A phenylalanine on a loop, next to a proline, is the most distinctive residue of this site on the FeS cluster biogenesis domain-containing protein from Fusobacterium. Neighbouring strands add a tyrosine, a histidine and an arginine.

Target sequence: MKGEHDKMNIVLDEKVEKYMQQKHLSALIIEMTPVGCSCVGIHNHAEPDYLETDKIAEYEKKESYELYVWKEEIKVFIEKDLLPCNEISILGTYNPFNKRVYMHCEIK

The starting design is a helical minibinder of 68 residues: SIVDLVKEYLRRKNVPPDEAEDIVKYLEAVLKGLSPKKKRELRRKIEDGIRKGVSVNRMFIIMASAAN

All structures and binding outcomes here come from computation rather than measurement. Each step makes swaps in the working design, the best binder so far, and is compared with it.

## Step 1: Leucine and phenylalanine

What does I23L+I61F do to the starting design?

The variant is expected to be a stronger binder and becomes the working design. In helix 2, Leu23 lies against the target's Tyr102, as isoleucine does. In helix 4, Phe61 keeps the contact with target His104, where an aromatic ring may fit better. Binder Asn57 also gains packing and a backbone hydrogen bond with target Met103. Neither swap can be credited alone.

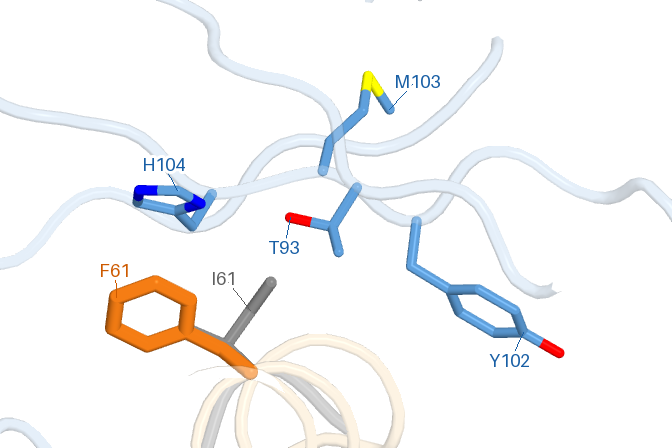
I61F is shown with the old side chain gray, the new one orange, and target Thr93, Tyr102, Met103 and His104 blue. These views use one predicted model apiece and draw its polar contacts as dashes; the text counts only contacts that most of the models share.

## Step 2: Across three helices

How does D22P+K52R+V54K+F60L fare?

A far weaker binder is expected. The binder's Phe60 spans target Thr93, Tyr94, Asn95 and Tyr102, whereas leucine reaches only Thr93 and Tyr102. Binder Glu19 loses its bonds to target Arg100 and Tyr102, and Asn57 its bond to target Pro48. Reduced packing is a plausible cause, and proline may also strain helix 2.

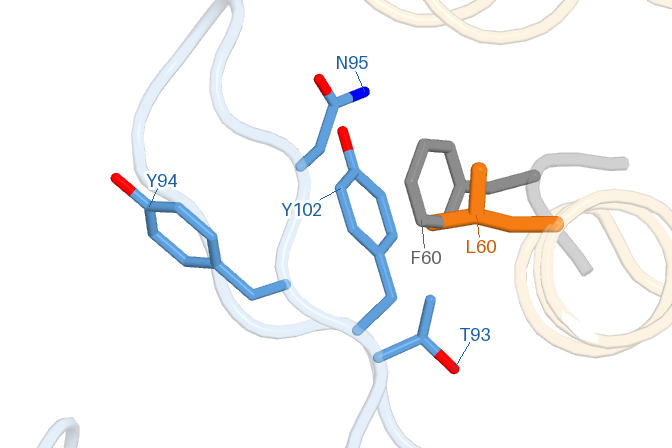
F60L is shown with target Thr93, Tyr94, Asn95 and Tyr102.

## Step 3: Two charges

What happens when E19M+K52Q removes two charges?

This is expected to be a much weaker binder. Glu19 in helix 2 forms a salt bridge with target Arg100 and a hydrogen bond with Tyr102, while methionine merely rests against the tyrosine. Binder Asn57 also loses its bond to target Met103. Since Lys52 only grazes the target, losing glutamate is the likelier cause.

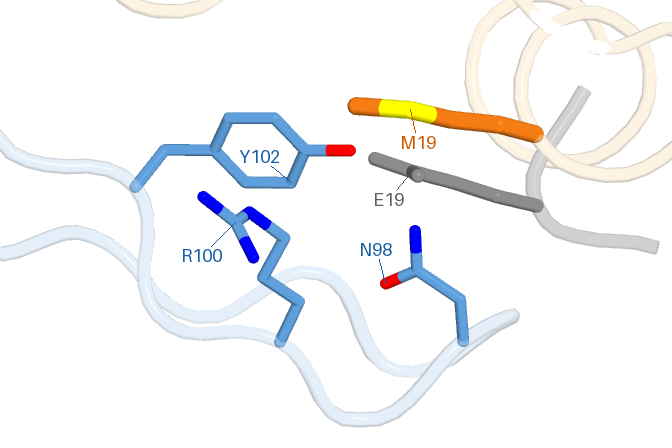
E19M appears beside target Asn98, Arg100 and Tyr102.

## Step 4: Glutamine and threonine

Where does D22Q+F61T lead?

The expectation is a far weaker binder. Binder Asp22 ordinarily meets target Phe97 and Asn98, and Phe61 meets target His104, but the variant cannot be placed reliably. Threonine may be too small and polar to replace the ring, though there are no dependable new contacts to check.

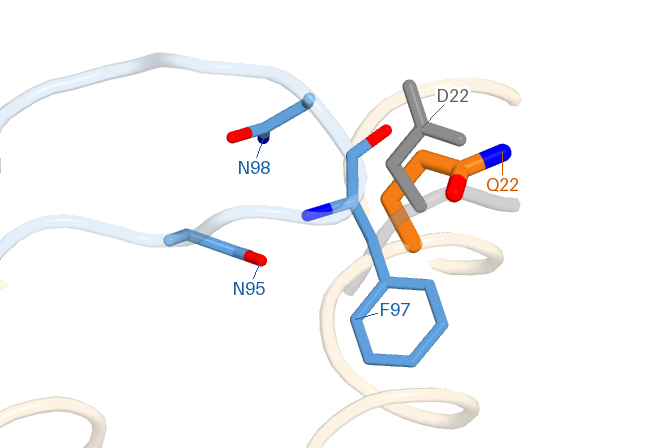
D22Q is drawn with target Asn95, Phe97 and Asn98.

## Step 5: A hydroxyl and the tail

Does Y26F+A67K change anything?

Predicted binding stays about the same, and the swaps are not kept. Phe26 in helix 2 covers target Asn95, Pro96 and Phe97 just as tyrosine does, suggesting that the hydroxyl adds little. Binder position 67 makes no lasting contact either way.

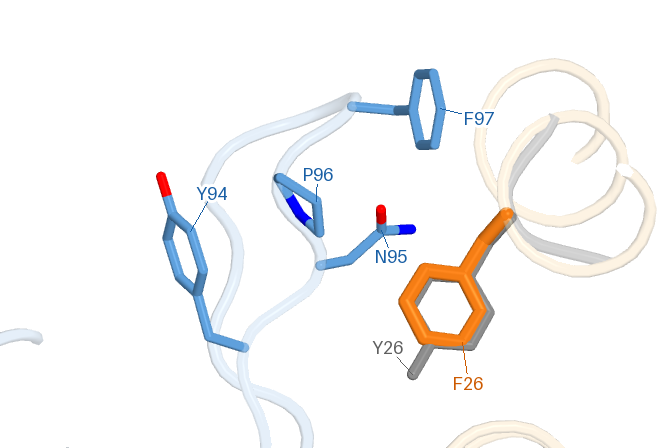
Y26F is shown with target Asn95, Pro96 and Phe97.

## Step 6: Along helix 2

What comes of E19D+D22T+K25L+Y26L?

It is expected to make a much weaker binder, with no reliable arrangement on the target. The original residues engage target Arg100, Tyr102 and the stretch around Phe97. A shorter acid may not reach the arginine, and leucine lacks tyrosine's flat surface, but the effects cannot be separated.

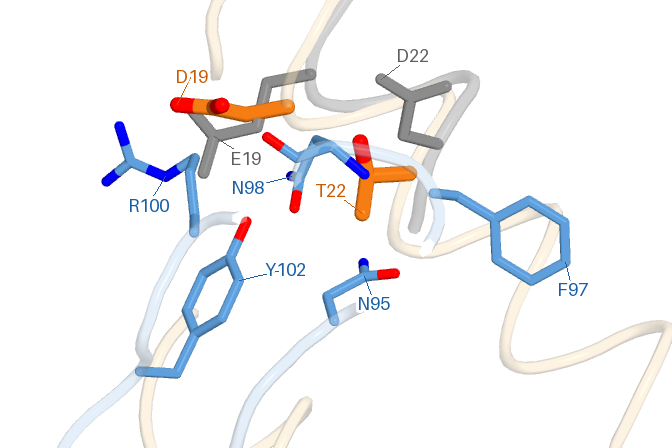
E19D+D22T is overlaid on the earlier pose, near target Phe97, Arg100 and Tyr102.

## Step 7: Moving an acid

How does D22N+F61E compare?

The result is expected to be a far weaker binder. Binder Asn22 still meets target Phe97 and Asn98, and Glu61 even adds a hydrogen bond to target His104, so the contacts do not explain the drop. Partly burying a charge may cost more than that bond repays.

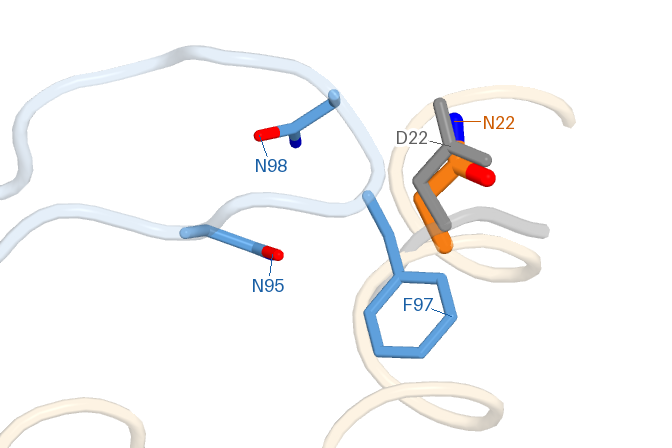
D22N appears with target Asn95, Phe97 and Asn98.

## Step 8: Larger side chains

What is the effect of K13R+K52F+V54W+S65T?

A stronger binder is expected, and all four swaps enter the working design. In helix 3, Lys52 only brushes target Val35 and Cys37, whereas Phe52 settles against Gly36 and Cys37. Binder Asp22 gains a backbone hydrogen bond to target Asn95. The binder's Arg13, Trp54 and Thr65 make no steady contact, but could act indirectly, so the source of the gain is uncertain.

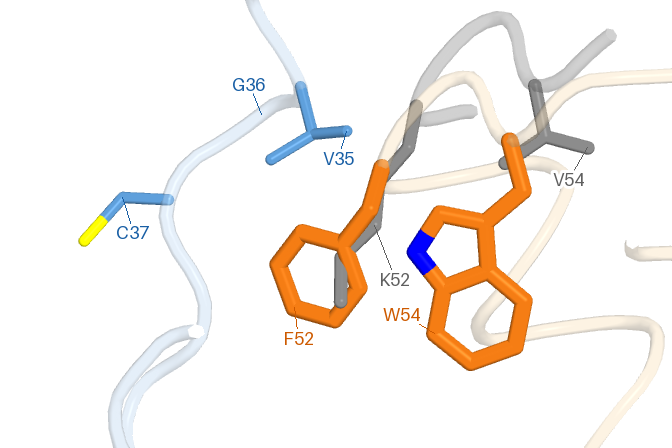
K52F+V54W is shown beside target Val35, Gly36 and Cys37.

## Step 9: Helices 1 and 3

What follows from V6F+K7Y+D48E+F52N?

The variant is expected to be neither a stronger nor a weaker binder, and the working design stands. Binder positions 6, 7 and 48 remain out of steady contact. Asn52 gives up the packing against target Gly36 and Cys37, which suggests that this contact is dispensable.

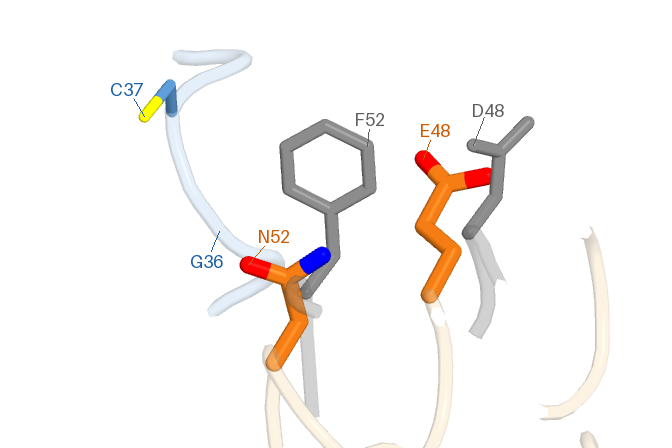
F52N+D48E is drawn with target Gly36 and Cys37.

## Step 10: Positions 23 and 60

How does the binder respond to L23T+F60Q?

It is expected to become much weaker. Thr23 only skims target Asn95 and Tyr102, where leucine packs against the tyrosine. Gln60 hydrogen-bonds to target Asn95 but leaves Thr93 and Tyr94, and binder Asp22 loses its backbone bond. One new polar bond apparently cannot replace broad hydrophobic packing.

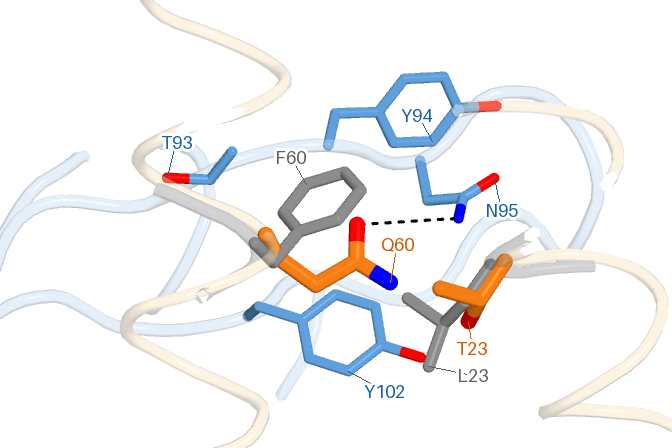
F60Q+L23T appears with target Thr93, Tyr94, Asn95 and Tyr102.

## Step 11: Redistributing bulk

What does A29Y+S55D+F61G+A64R bring?

This combination is expected to be a far weaker binder, and its placement is unresolved. In the working design, Ala29 meets target Phe97, Ser55 bonds to target Glu47, and Phe61 and Ala64 share target Thr93. Glycine removes a packing surface, tyrosine and arginine may crowd their neighbours, and aspartate may repel the glutamate.

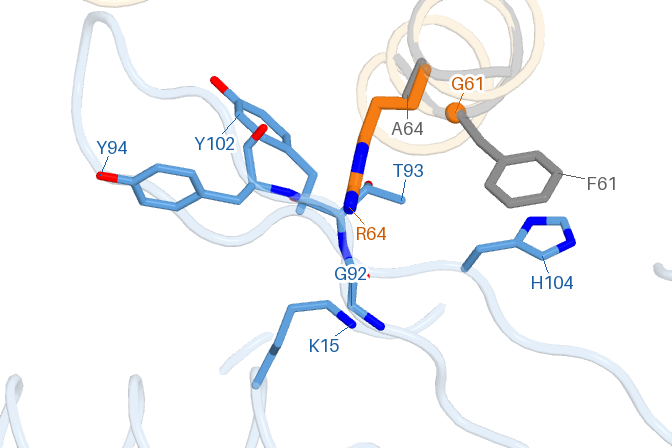
A64R+F61G is laid onto the earlier pose, with target Thr93, Tyr102 and His104.

## Step 12: Rings and charges

How does Y26F+R40E+D48H+F61P turn out?

A much weaker binder is expected, and no trustworthy complex emerges. Y26F is tolerated in step 5, and binder positions 40 and 48 lack steady target contacts. Suspicion therefore falls on proline, which removes the ring from target Thr93 and His104 and may distort helix 4.

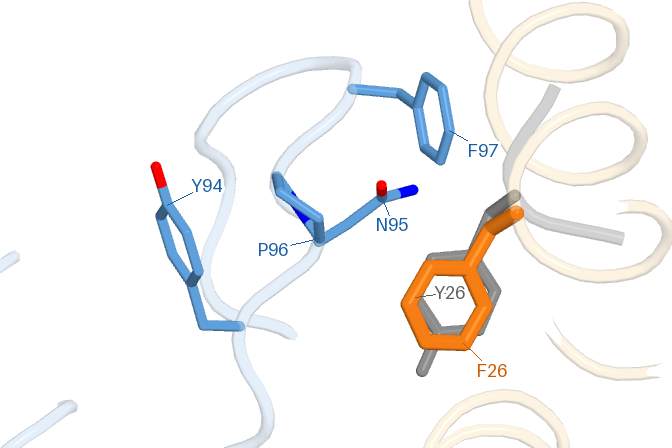
Y26F is drawn beside target Tyr94, Asn95, Pro96 and Phe97.

## Step 13: Two aspartates

What about S55D+F61D?

The pair is expected to give a far weaker binder, with no dependable fit. One acid replaces the serine that bonds to target Glu47, and the other replaces the ring against target Thr93 and His104. Charge repulsion and lost packing are both plausible.

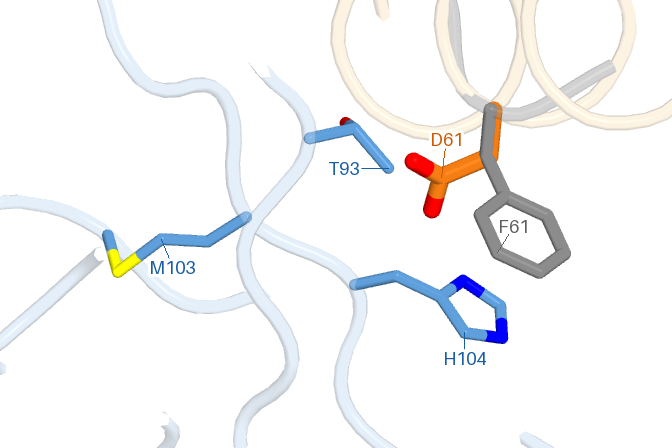
F61D is overlaid on the earlier pose, beside target Thr93, Met103 and His104.

## Step 14: A loop and two helices

Which way does P16D+V24F+Y26F+F52N go?

It is expected to be a weaker binder. Phe26 retains target Asn95, Pro96 and Phe97, while Asn52 keeps target Cys37 but loses Gly36. Both swaps appear in earlier neutral steps, so the contacts explain little. Binder Asp16 and Phe24 have no steady target contact and might instead disturb the fold.

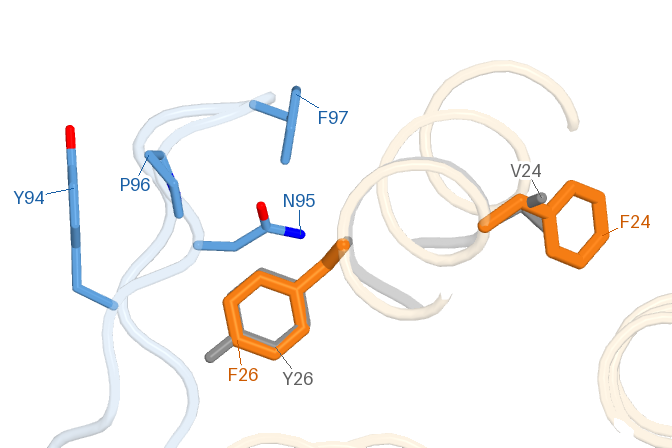
Y26F+V24F is shown with target Asn95, Pro96 and Phe97.

## Step 15: Positions 52 and 64

Does F52L+A64N shift the balance?

An about equally strong binder is expected, and neither swap is adopted. Leu52 holds target Cys37 without Gly36, and Asn64 meets target Thr93 as alanine does. Both binder positions seem to allow some variety.

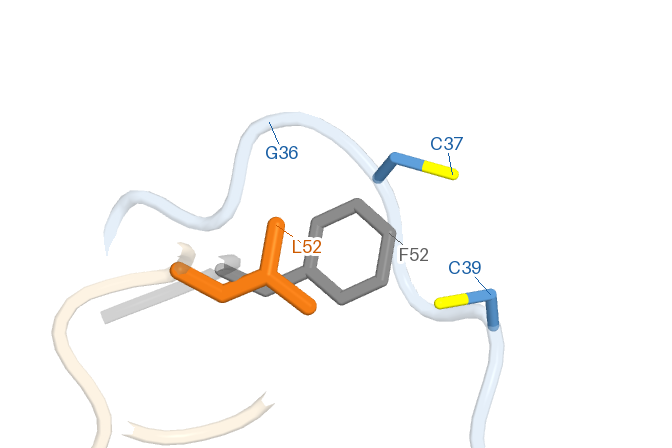
F52L appears beside target Gly36, Cys37 and Cys39.

## Step 16: Helices 2 and 4

What results from E19L+D22E+V56D+F61T?

The variant is expected to be a much weaker binder, and its position on the target is uncertain. Leucine cannot reproduce Glu19's bonds to target Arg100 and Tyr102. Aspartate puts a charge where binder Val56 meets that tyrosine, and threonine removes the Phe61 ring. Any of these could contribute.

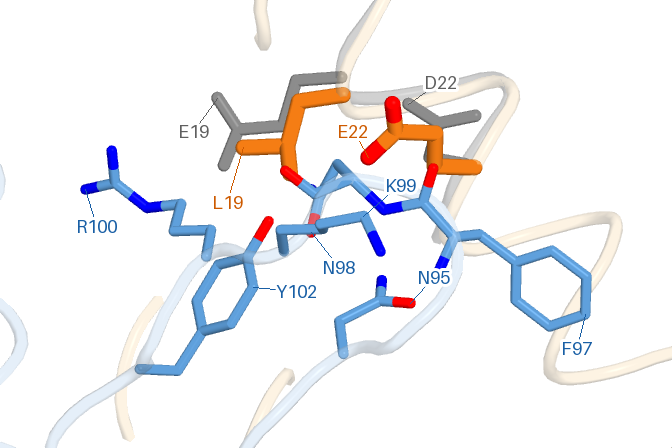
E19L+D22E is laid onto the earlier pose, near target Phe97, Arg100 and Tyr102.

## The resulting design

The best design comes from step 8 and carries K13R+I23L+K52F+V54W+I61F+S65T. It is expected to be a far stronger binder than the start, and its interface is modelled with confidence.

Final sequence: SIVDLVKEYLRRRNVPPDEAEDLVKYLEAVLKGLSPKKKRELRRKIEDGIRFGWSVNRMFFIMATAAN

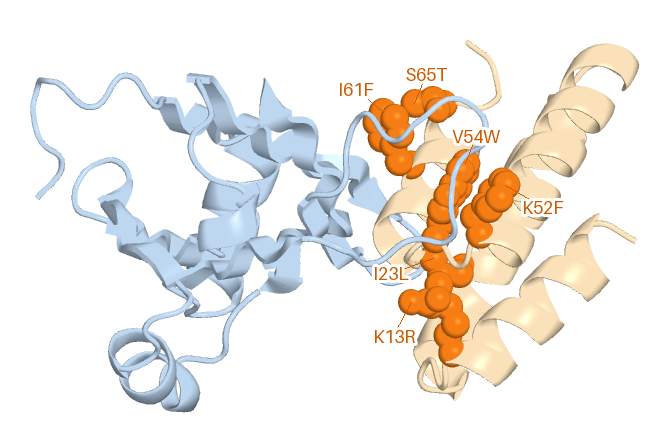
The whole complex shows the target in pale blue, the binder in pale orange, and side chains that differ from the start as orange spheres.

## What this target wants

The predictions favor a hydrophobic centre on the binder. Phe60 spreads over the target's Thr93 to Asn95 and Tyr102, Leu23 and Val56 adjoin that tyrosine, and Phe61 covers target Thr93 and His104. On helix 2, either tyrosine or phenylalanine at position 26 suits the target's Pro96 and Phe97.

Around this centre, they favor matched polar partners: binder Glu19 for target Arg100 and Tyr102, and binder Ser55 and Asn57 for target Glu47. Binder position 52 is more forgiving.

The predictions disfavor replacing the binder's Glu19 or Phe60, placing an acid at 55, or putting a polar residue, glycine or proline at 61. Every variant replacing Asp22 also fares poorly. Because swaps always come in groups, these preferences are inferred from recurring patterns.